# A nanobody against a Novosphingobium single-stranded DNA-binding protein

Target, the single-stranded DNA-binding protein from Novosphingobium: MNKVFLSGRITSDITRFGTDTKGGVSFSLVTSRPVIKDGQVVKGEDGYPETYDQFHTIKAFNGLAKSIANHKKKGDKLLVTGEIRYTKNEKDGRTFYNTDIVADEIEFL

Starting nanobody, numbered sequentially along the chain: QVQLVESGGALVQPGGSLRLSCAASGFDLYVARTRWYRQAPGKEREWVAGMFIPEGFISYEDSVKGRFTISRDDARNTVYLQMNSLKPEDTAVYYCNVKFRGNYWGQGTQVTVSS

Predicted structure:
């Protein structure tokens, strides 16, 4: 089983890719955990909670991609269900390693 | 590449007003935590105001509440600090600070309030 559940906020433009009969979207999602010290949330000088942030590349395809592109933007919250996908690409003699979250379900807010 | 450029600092008389700008490139201020700091000669840098729009968060240091207003222009990717009823103790170099993946600072802009 390869299953990932992410609740986070969109932190990039939603980039379209693919052509013709196949298409998808790509965007960045941040998931955040509060920094805890001595049982209490650490707050910054401005009084806002400090967080550990993780940035995830989300890919979605077909009807789900269309739904995301039509209804979501930077700053929006999203619940993503999908799978983690490791890929490598070779370009001009260089190897690039990618980690993507391929969405199969999205919950809008 | 992330870049922050502050502007709008000037010499003004007590009771005057200034508007500072912080123009950002390389990321979107809307999704970032933005702050204004200031540093007077011989003093430590101090926090002045903060904004994180996706959560509806805006806050001010006590001595500037009611006089200073933080705002933004999304189309220009710029955050502002409107400073009214300026006092000599507001004299400082003002810095824009942004937290998004990393922690970034501008070069600063000088504000001088003197009769």
């Amino acid at each position: 089983m390869n299953k990932v559940f992410l609740s986070g906020r969109i932190t990039s433009d939603i980039t379209r890719f693919g052509t013709d009969t196949k298409g998808g979207v790509s965007f960045s999602l941040v998931t955040s955990r509060p920094v805890i010290k001595d049982g209490q949330v650490v707050k910054g000088e401005d009084g806002y909670p400090e967080t550990y942030d993780q940035f995830h590349t989300i890919k979605a395809f077909n009807g789900l991609a269309k739904s995301i592109a039509n209804h979501k933007k930077k700053g929006d919250k999203l619940l993503v269900t999908g799978e983690i996908r490791y890929t490598k690409n070779e370009k001009d003699g260089r190897t690039f390693y990618n980690t993507d979250i391929v969405a199969d379900e999205i919950e809008f807010l | 590449q992330v870049q922050l450029v502050e502007s709008g600092g000037a010499l003004v008389q007590p009771g005057g007003s200034l508007r500072l700008s912080c123009a950002a490139s390389g990321f979107d201020l809307y999704v970032a935590r933005t702050r204004w700091y200031r540093q007077a000669p011989g003093k430590e840098r101090e926090w002045v105001a903060g904004m994180f729009i996706p959560e509806g968060f805006i806050s001010y240091e006590d001595s500037v509440k009611g006089r200073f207003t933080i705002s933004r222009d999304d189309a220009r990717n710029t955050v502002y600090l409107q400073m009214n009823s300026l006092k000599p103790e507001d004299t400082a170099v003002y810095y824009c600070n942004v937290k998004f993946r990393g922690n970034y600072w501008g070069q600063g802009t000088q504000v001088t309030v003197s009769s």

Every structure and outcome here is a computed prediction, and none comes from a measurement.

## CDR2 and the flank of CDR3

Does F57Y in the binder's CDR2 damage binding relative to the template, the best design so far?

Prediction: It does; binding suffers. F57 rests against target D46, G47 and Y48, whereas tyrosine keeps only Y48. The added hydroxyl may fit poorly against this loop. The starting design remains the template.

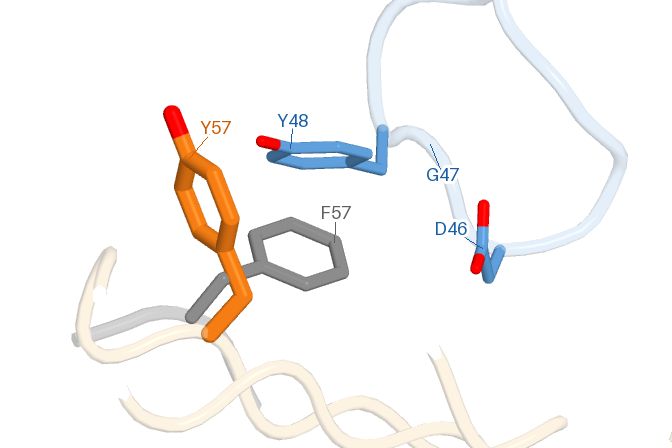
F57Y beside target D46, G47 and Y48, with the old side chain gray, the new one orange and target residues blue. These views use one predicted model apiece and draw its polar contacts as dashes; the text counts only contacts that most of the models share.

Would the N103L mutant be a stronger or a weaker candidate?

Prediction: Neither; it seems equivalent. This CDR3 position makes no lasting target contact as asparagine or leucine. Binder R33 gains a hydrogen bond to target T51 without evident benefit, and the change is not kept.

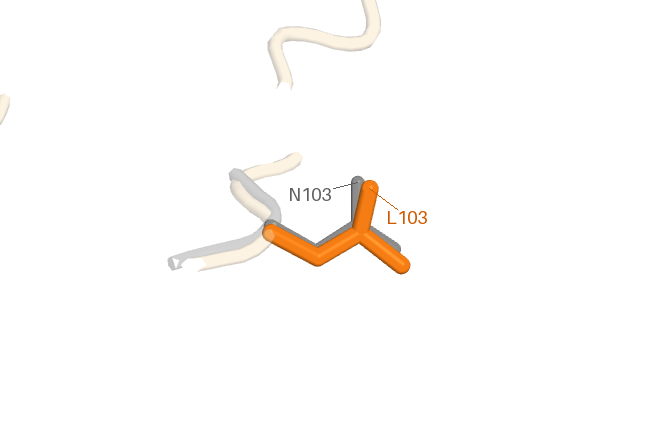
N103L, with no target residue near enough to draw.

Is it true that F52L would impair recognition of the target?

Prediction: True, and severely. F52 in CDR2 lies against target Y48, but with leucine the complex cannot be modelled reliably. Leucine is also hydrophobic, so the loss suggests that the broad, flat ring matters. F52 stays.

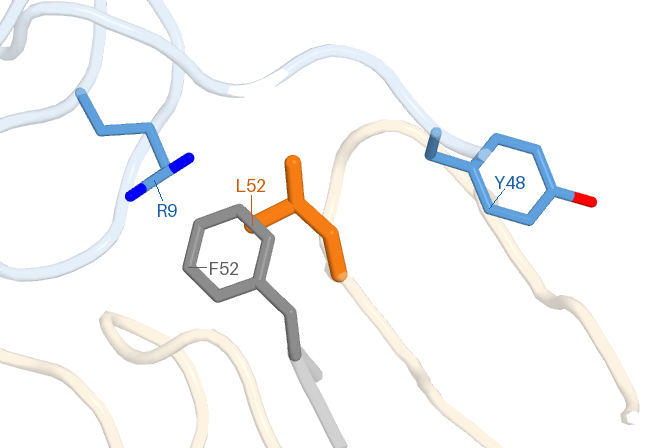
F52L with target R9 and Y48.

Would the P54A mutant bind more weakly than the template, or more strongly?

Prediction: Probably neither; they are roughly equal. Alanine preserves this CDR2 position's contact with target R9 and adds a backbone hydrogen bond to it. Meanwhile, binder V31 loses target K74, and binder E55 loses its salt bridge to target K77. These shifts may cancel, and the template stands.

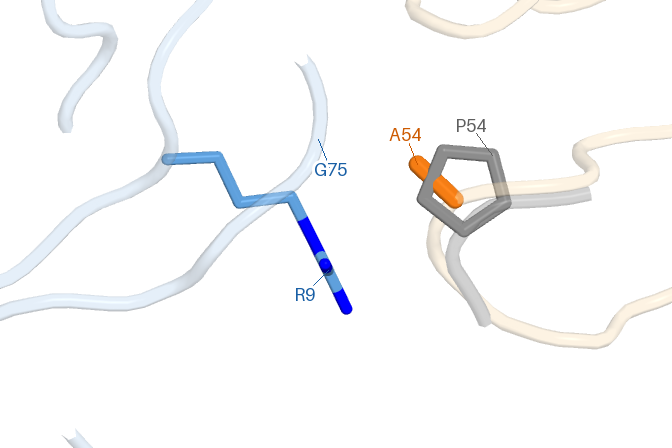
P54A with target R9 and G75.

## Arginines facing target Y48 and F55

Is the R33H mutant an improvement on the template?

Prediction: No, a large step backward. R33 in CDR1 lies along target Y48 and hydrogen-bonds to the backbone of P49. With histidine, no dependable binding arrangement emerges, perhaps because the shorter side chain cannot do both jobs. R33 is retained.

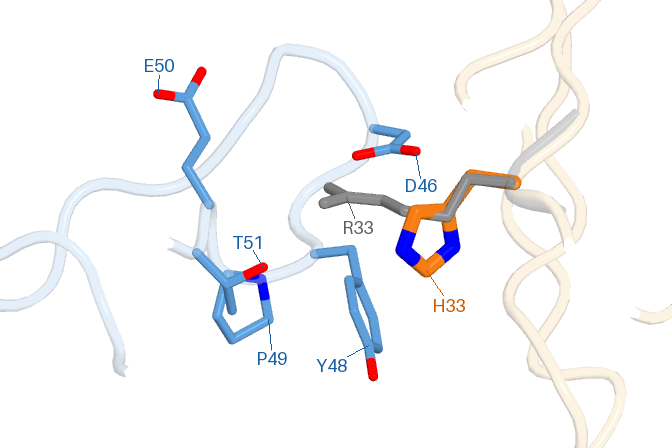
R33H laid onto the template's pose, with target D46, Y48, P49, E50 and T51.

Does R101S in CDR3 damage binding?

Prediction: It does, badly. Serine still touches target F55, as arginine did. Binder Y30 even gains contact with target K74, and binder R35 a salt bridge to target E50. The contacts do not explain the loss, and the change is dropped.

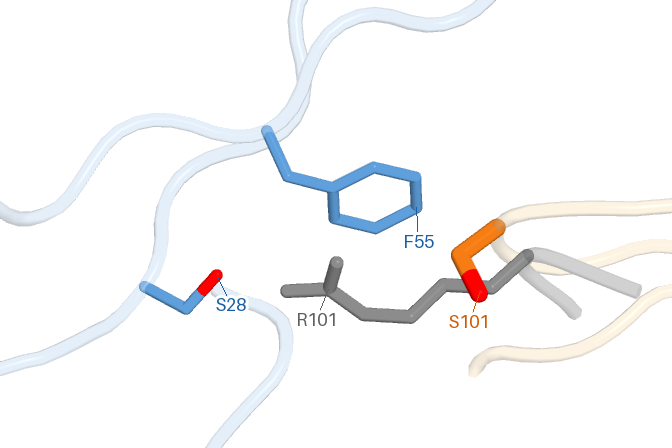
R101S with target S28 and F55.

Would the R101Y mutant be a stronger or a weaker candidate?

Prediction: Much weaker, it seems. Arginine's contact with target F55 gives way to a complex with no trustworthy placement. Since both a small side chain and an aromatic one fare poorly, arginine's combination of length, flexibility and charge may matter. R101 stays.

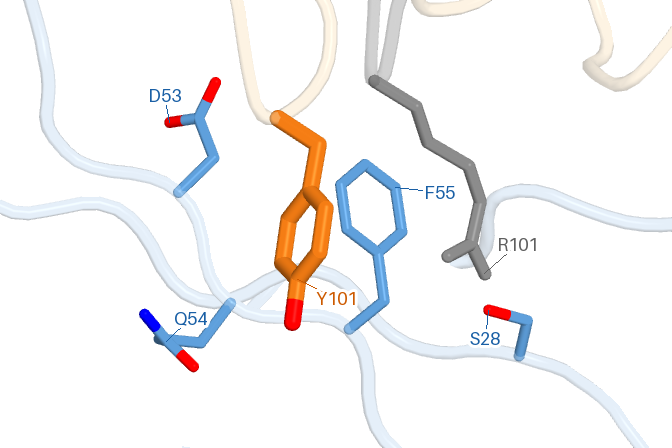
R101Y with target S28, D53, Q54 and F55.

## Target T11, K74 and the acidic loop

Is it true that F100Y in CDR3 would impair recognition?

Prediction: True, recognition is impaired. Tyrosine keeps phenylalanine's contacts with target T11 and F55 and adds a hydrogen bond to the T11 backbone. However, binder D28 now sits near target D13, another negative charge. That repulsion, or the cost of taking the hydroxyl out of water, could outweigh the new bond. F100 remains.

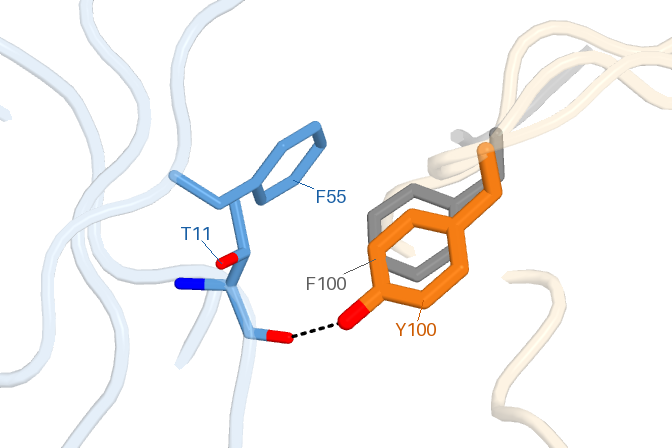
F100Y with target T11 and F55.

Would the D28Y/F100V mutant bind more weakly than the template, or more strongly?

Prediction: Far more weakly, most likely. D28 in CDR1 packs and forms a salt bridge with target K74, while F100 covers target T11 and F55. The mutant removes both the charge and that ring, and its position on the target becomes uncertain. Neither change can be blamed alone, and both are discarded.

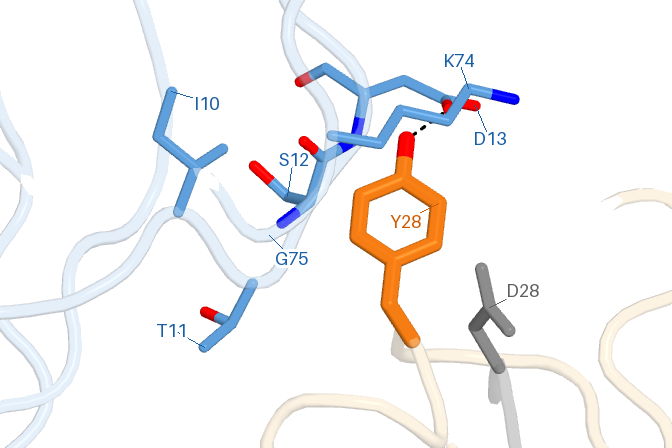
D28Y with nearby target residues, including T11, D13 and K74.

Does R35P/F52S improve on the template?

Prediction: No, it is a major setback. R35 in CDR1 pairs with target D46, and F52 meets target Y48. The mutant has no convincing bound model. Losing the ring fits the F52L result, but proline also removes a charge and may distort the binder's strand. Neither is kept.

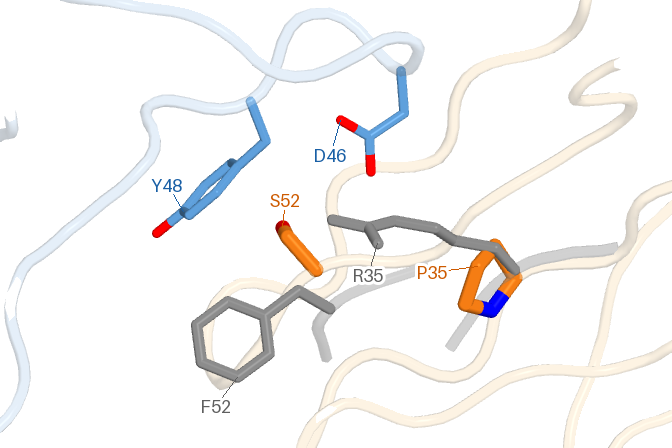
R35P/F52S laid onto the template's pose, with target D46 and Y48.

Does Y30H in CDR1 damage binding?

Prediction: It does, severely. Y30 only grazes target K74 and G75, yet histidine leaves the complex poorly defined. Such light contact does not account for the effect; tyrosine might also support the loop's shape. Y30 stays.

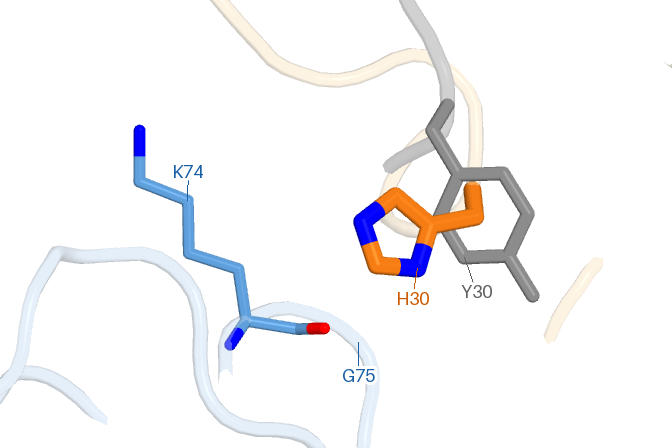
Y30H with target K74 and G75.

Would the P54M mutant be a stronger or a weaker candidate?

Prediction: Stronger, it seems. Proline touches only target R9, while methionine reaches R9, T11 and G75. Its long, flexible, nonpolar side chain probably covers surface that proline and alanine cannot.

Elsewhere, binder Y30 settles against target K74, and binder R33 hydrogen-bonds to the backbone of target Y48. Binder E55 gains packing against target R9 but gives up its salt bridge to K77. The P54M mutant becomes the template.

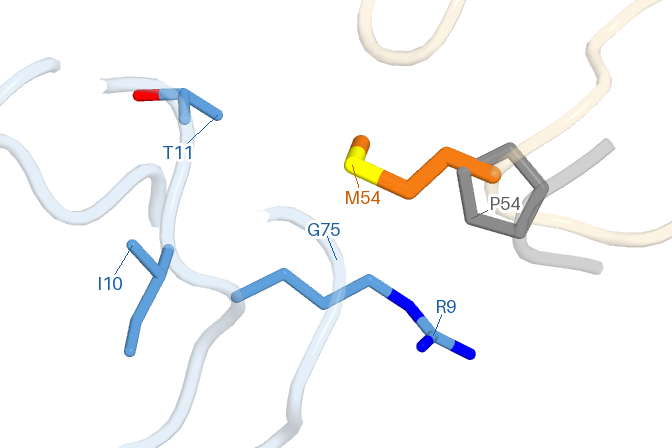
P54M with target R9, I10, T11 and G75.

## Charged partners: target D46, E50 and K74

Is it true that R35M/S59E would impair recognition?

Prediction: True, and greatly. In this template, binder R35 leans on target D46, and S59 in CDR2 hydrogen-bonds to that residue's backbone. The mutant yields no credible docked arrangement. Removing a positive charge and adding a negative one near an acidic loop is plausibly unfavorable, though the two effects cannot be separated. Both changes are dropped.

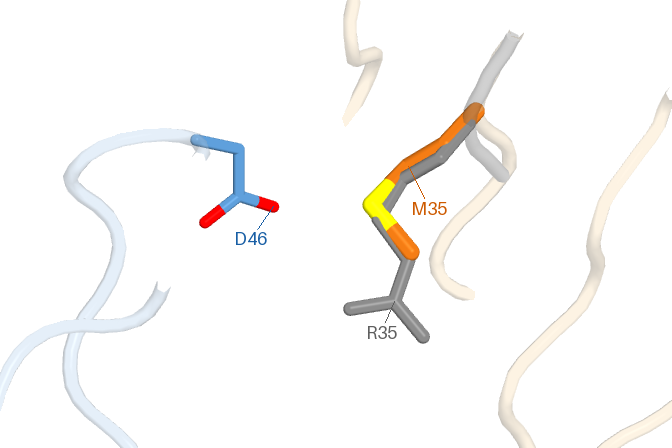
R35M laid onto the template's pose, with target D46.

Would the K99R mutant bind more weakly than the template, or more strongly?

Prediction: Probably neither; they are about level. K99 in CDR3 forms a salt bridge with target E50, while arginine holds no consistent contact here. Binder R33 also loses its bond to the target Y48 backbone. These interactions appear dispensable, but with no gain the template keeps lysine.

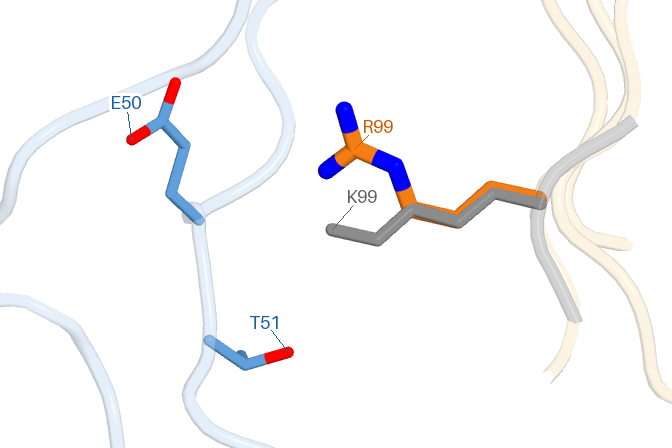
K99R with target E50 and T51.

Is the Y30K mutant an improvement on the template?

Prediction: No, a step backward. Binder Y30 now rests against target K74, which lysine merely brushes. An aromatic ring can lie along a lysine's hydrocarbon stem, whereas a second positive side chain is probably a poor partner. The change is not kept.

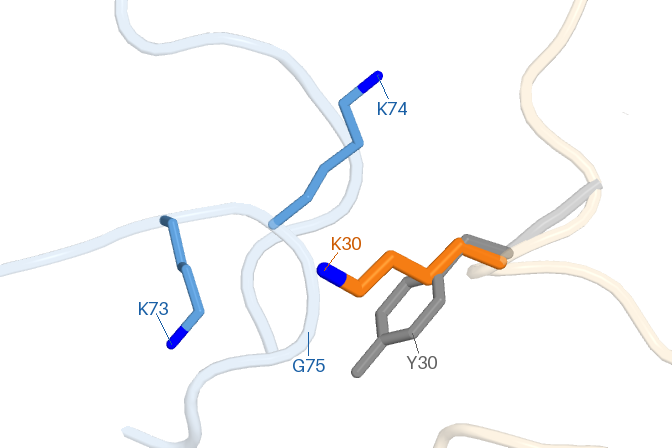
Y30K with target K73, K74 and G75.

Does Y30R damage binding?

Prediction: It does; binding declines. Arginine replaces tyrosine's packing with a positive charge close to target K74, and binder M54 loses contact with target T11. Repulsion may contribute, although the histidine result suggests that losing tyrosine is costly in itself. Y30 remains.

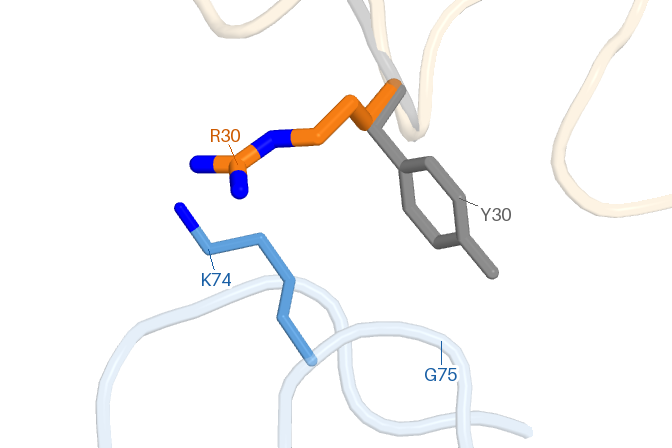
Y30R with target K74 and G75.

## Behind and beside the contact loops

Would the T34V/I53S mutant be a stronger or a weaker candidate?

Prediction: Stronger, it seems. Neither position 34 in CDR1 nor position 53 in CDR2 holds a steady target contact, before or after, so contacts do not explain the gain. The changes might help position their neighbors, binder R33, F52 and M54, but neither is tested alone. Both join P54M in the template.

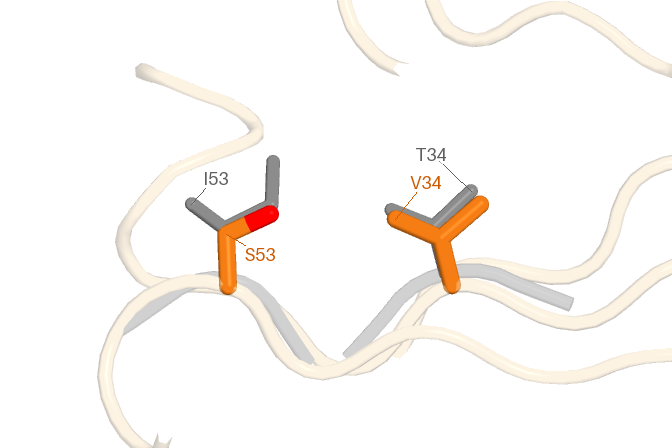
T34V/I53S, with no target residue near enough to draw.

Is it true that G56N/K99R would impair recognition?

Prediction: Not true; recognition stays steady. Position 56 in CDR2 has no lasting target contact with either residue. R99 keeps lysine's salt bridge to target E50, adds one to D53 and hydrogen-bonds to the T51 backbone. As with K99R alone, the contacts shift without a net benefit, so neither change is carried forward.

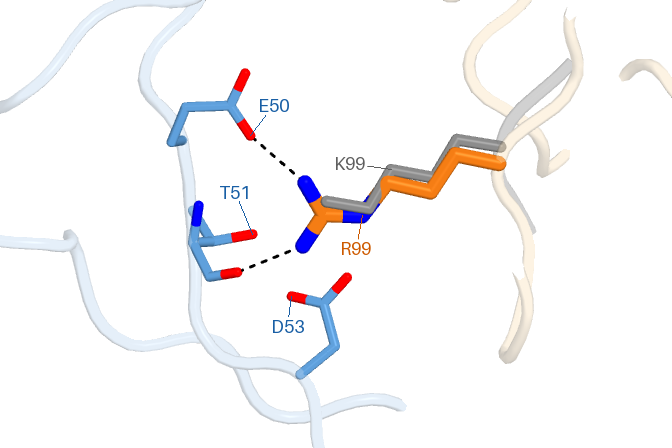
K99R with target E50, T51 and D53.

## What the target favors

The best design is P54M/T34V/I53S. It is predicted to be far better than the starting nanobody, although its modelled interface is only moderately certain.

Its sequence: QVQLVESGGALVQPGGSLRLSCAASGFDLYVARVRWYRQAPGKEREWVAGMFSMEGFISYEDSVKGRFTISRDDARNTVYLQMNSLKPEDTAVYYCNVKFRGNYWGQGTQVTVSS

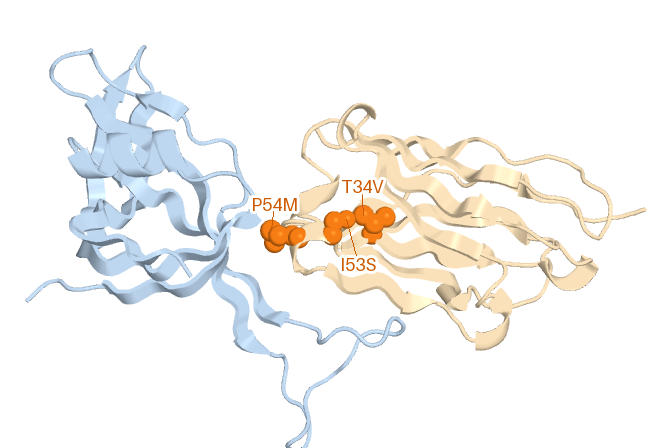
The whole final complex, with the target pale blue, the binder pale orange and the side chains that differ from the start as orange spheres.

Along the target's E45–E50 loop, the predictions favor phenylalanine at binder positions 52 and 57 against Y48. They also favor arginine at 33, which in the best design meets target Y48, the P49 backbone and the acids D46 and E50. Binder S59 bonds to the D46 backbone, and the untested framework residues Y37 and W47 hold target E45. R35 and S59 are safest left in place, though they are only changed in paired mutants.

On the target's strands and adjoining loops, the predictions favor a long nonpolar methionine at binder 54 across R9, T11 and G75, with E55 pairing with R9. Target F55 is best met by binder F100 and R101, and target K74 by binder D28, V31 and Y30. Away from the contacts, V34 and S53 are favored as a pair, while position 99 accepts lysine or arginine.

The predictions argue against adding hydroxyls to binder F57 or F100, replacing R33, F52 or R101, and exchanging Y30 for histidine or a positive side chain. An extra hydrogen bond or salt bridge does not by itself signal better predicted binding.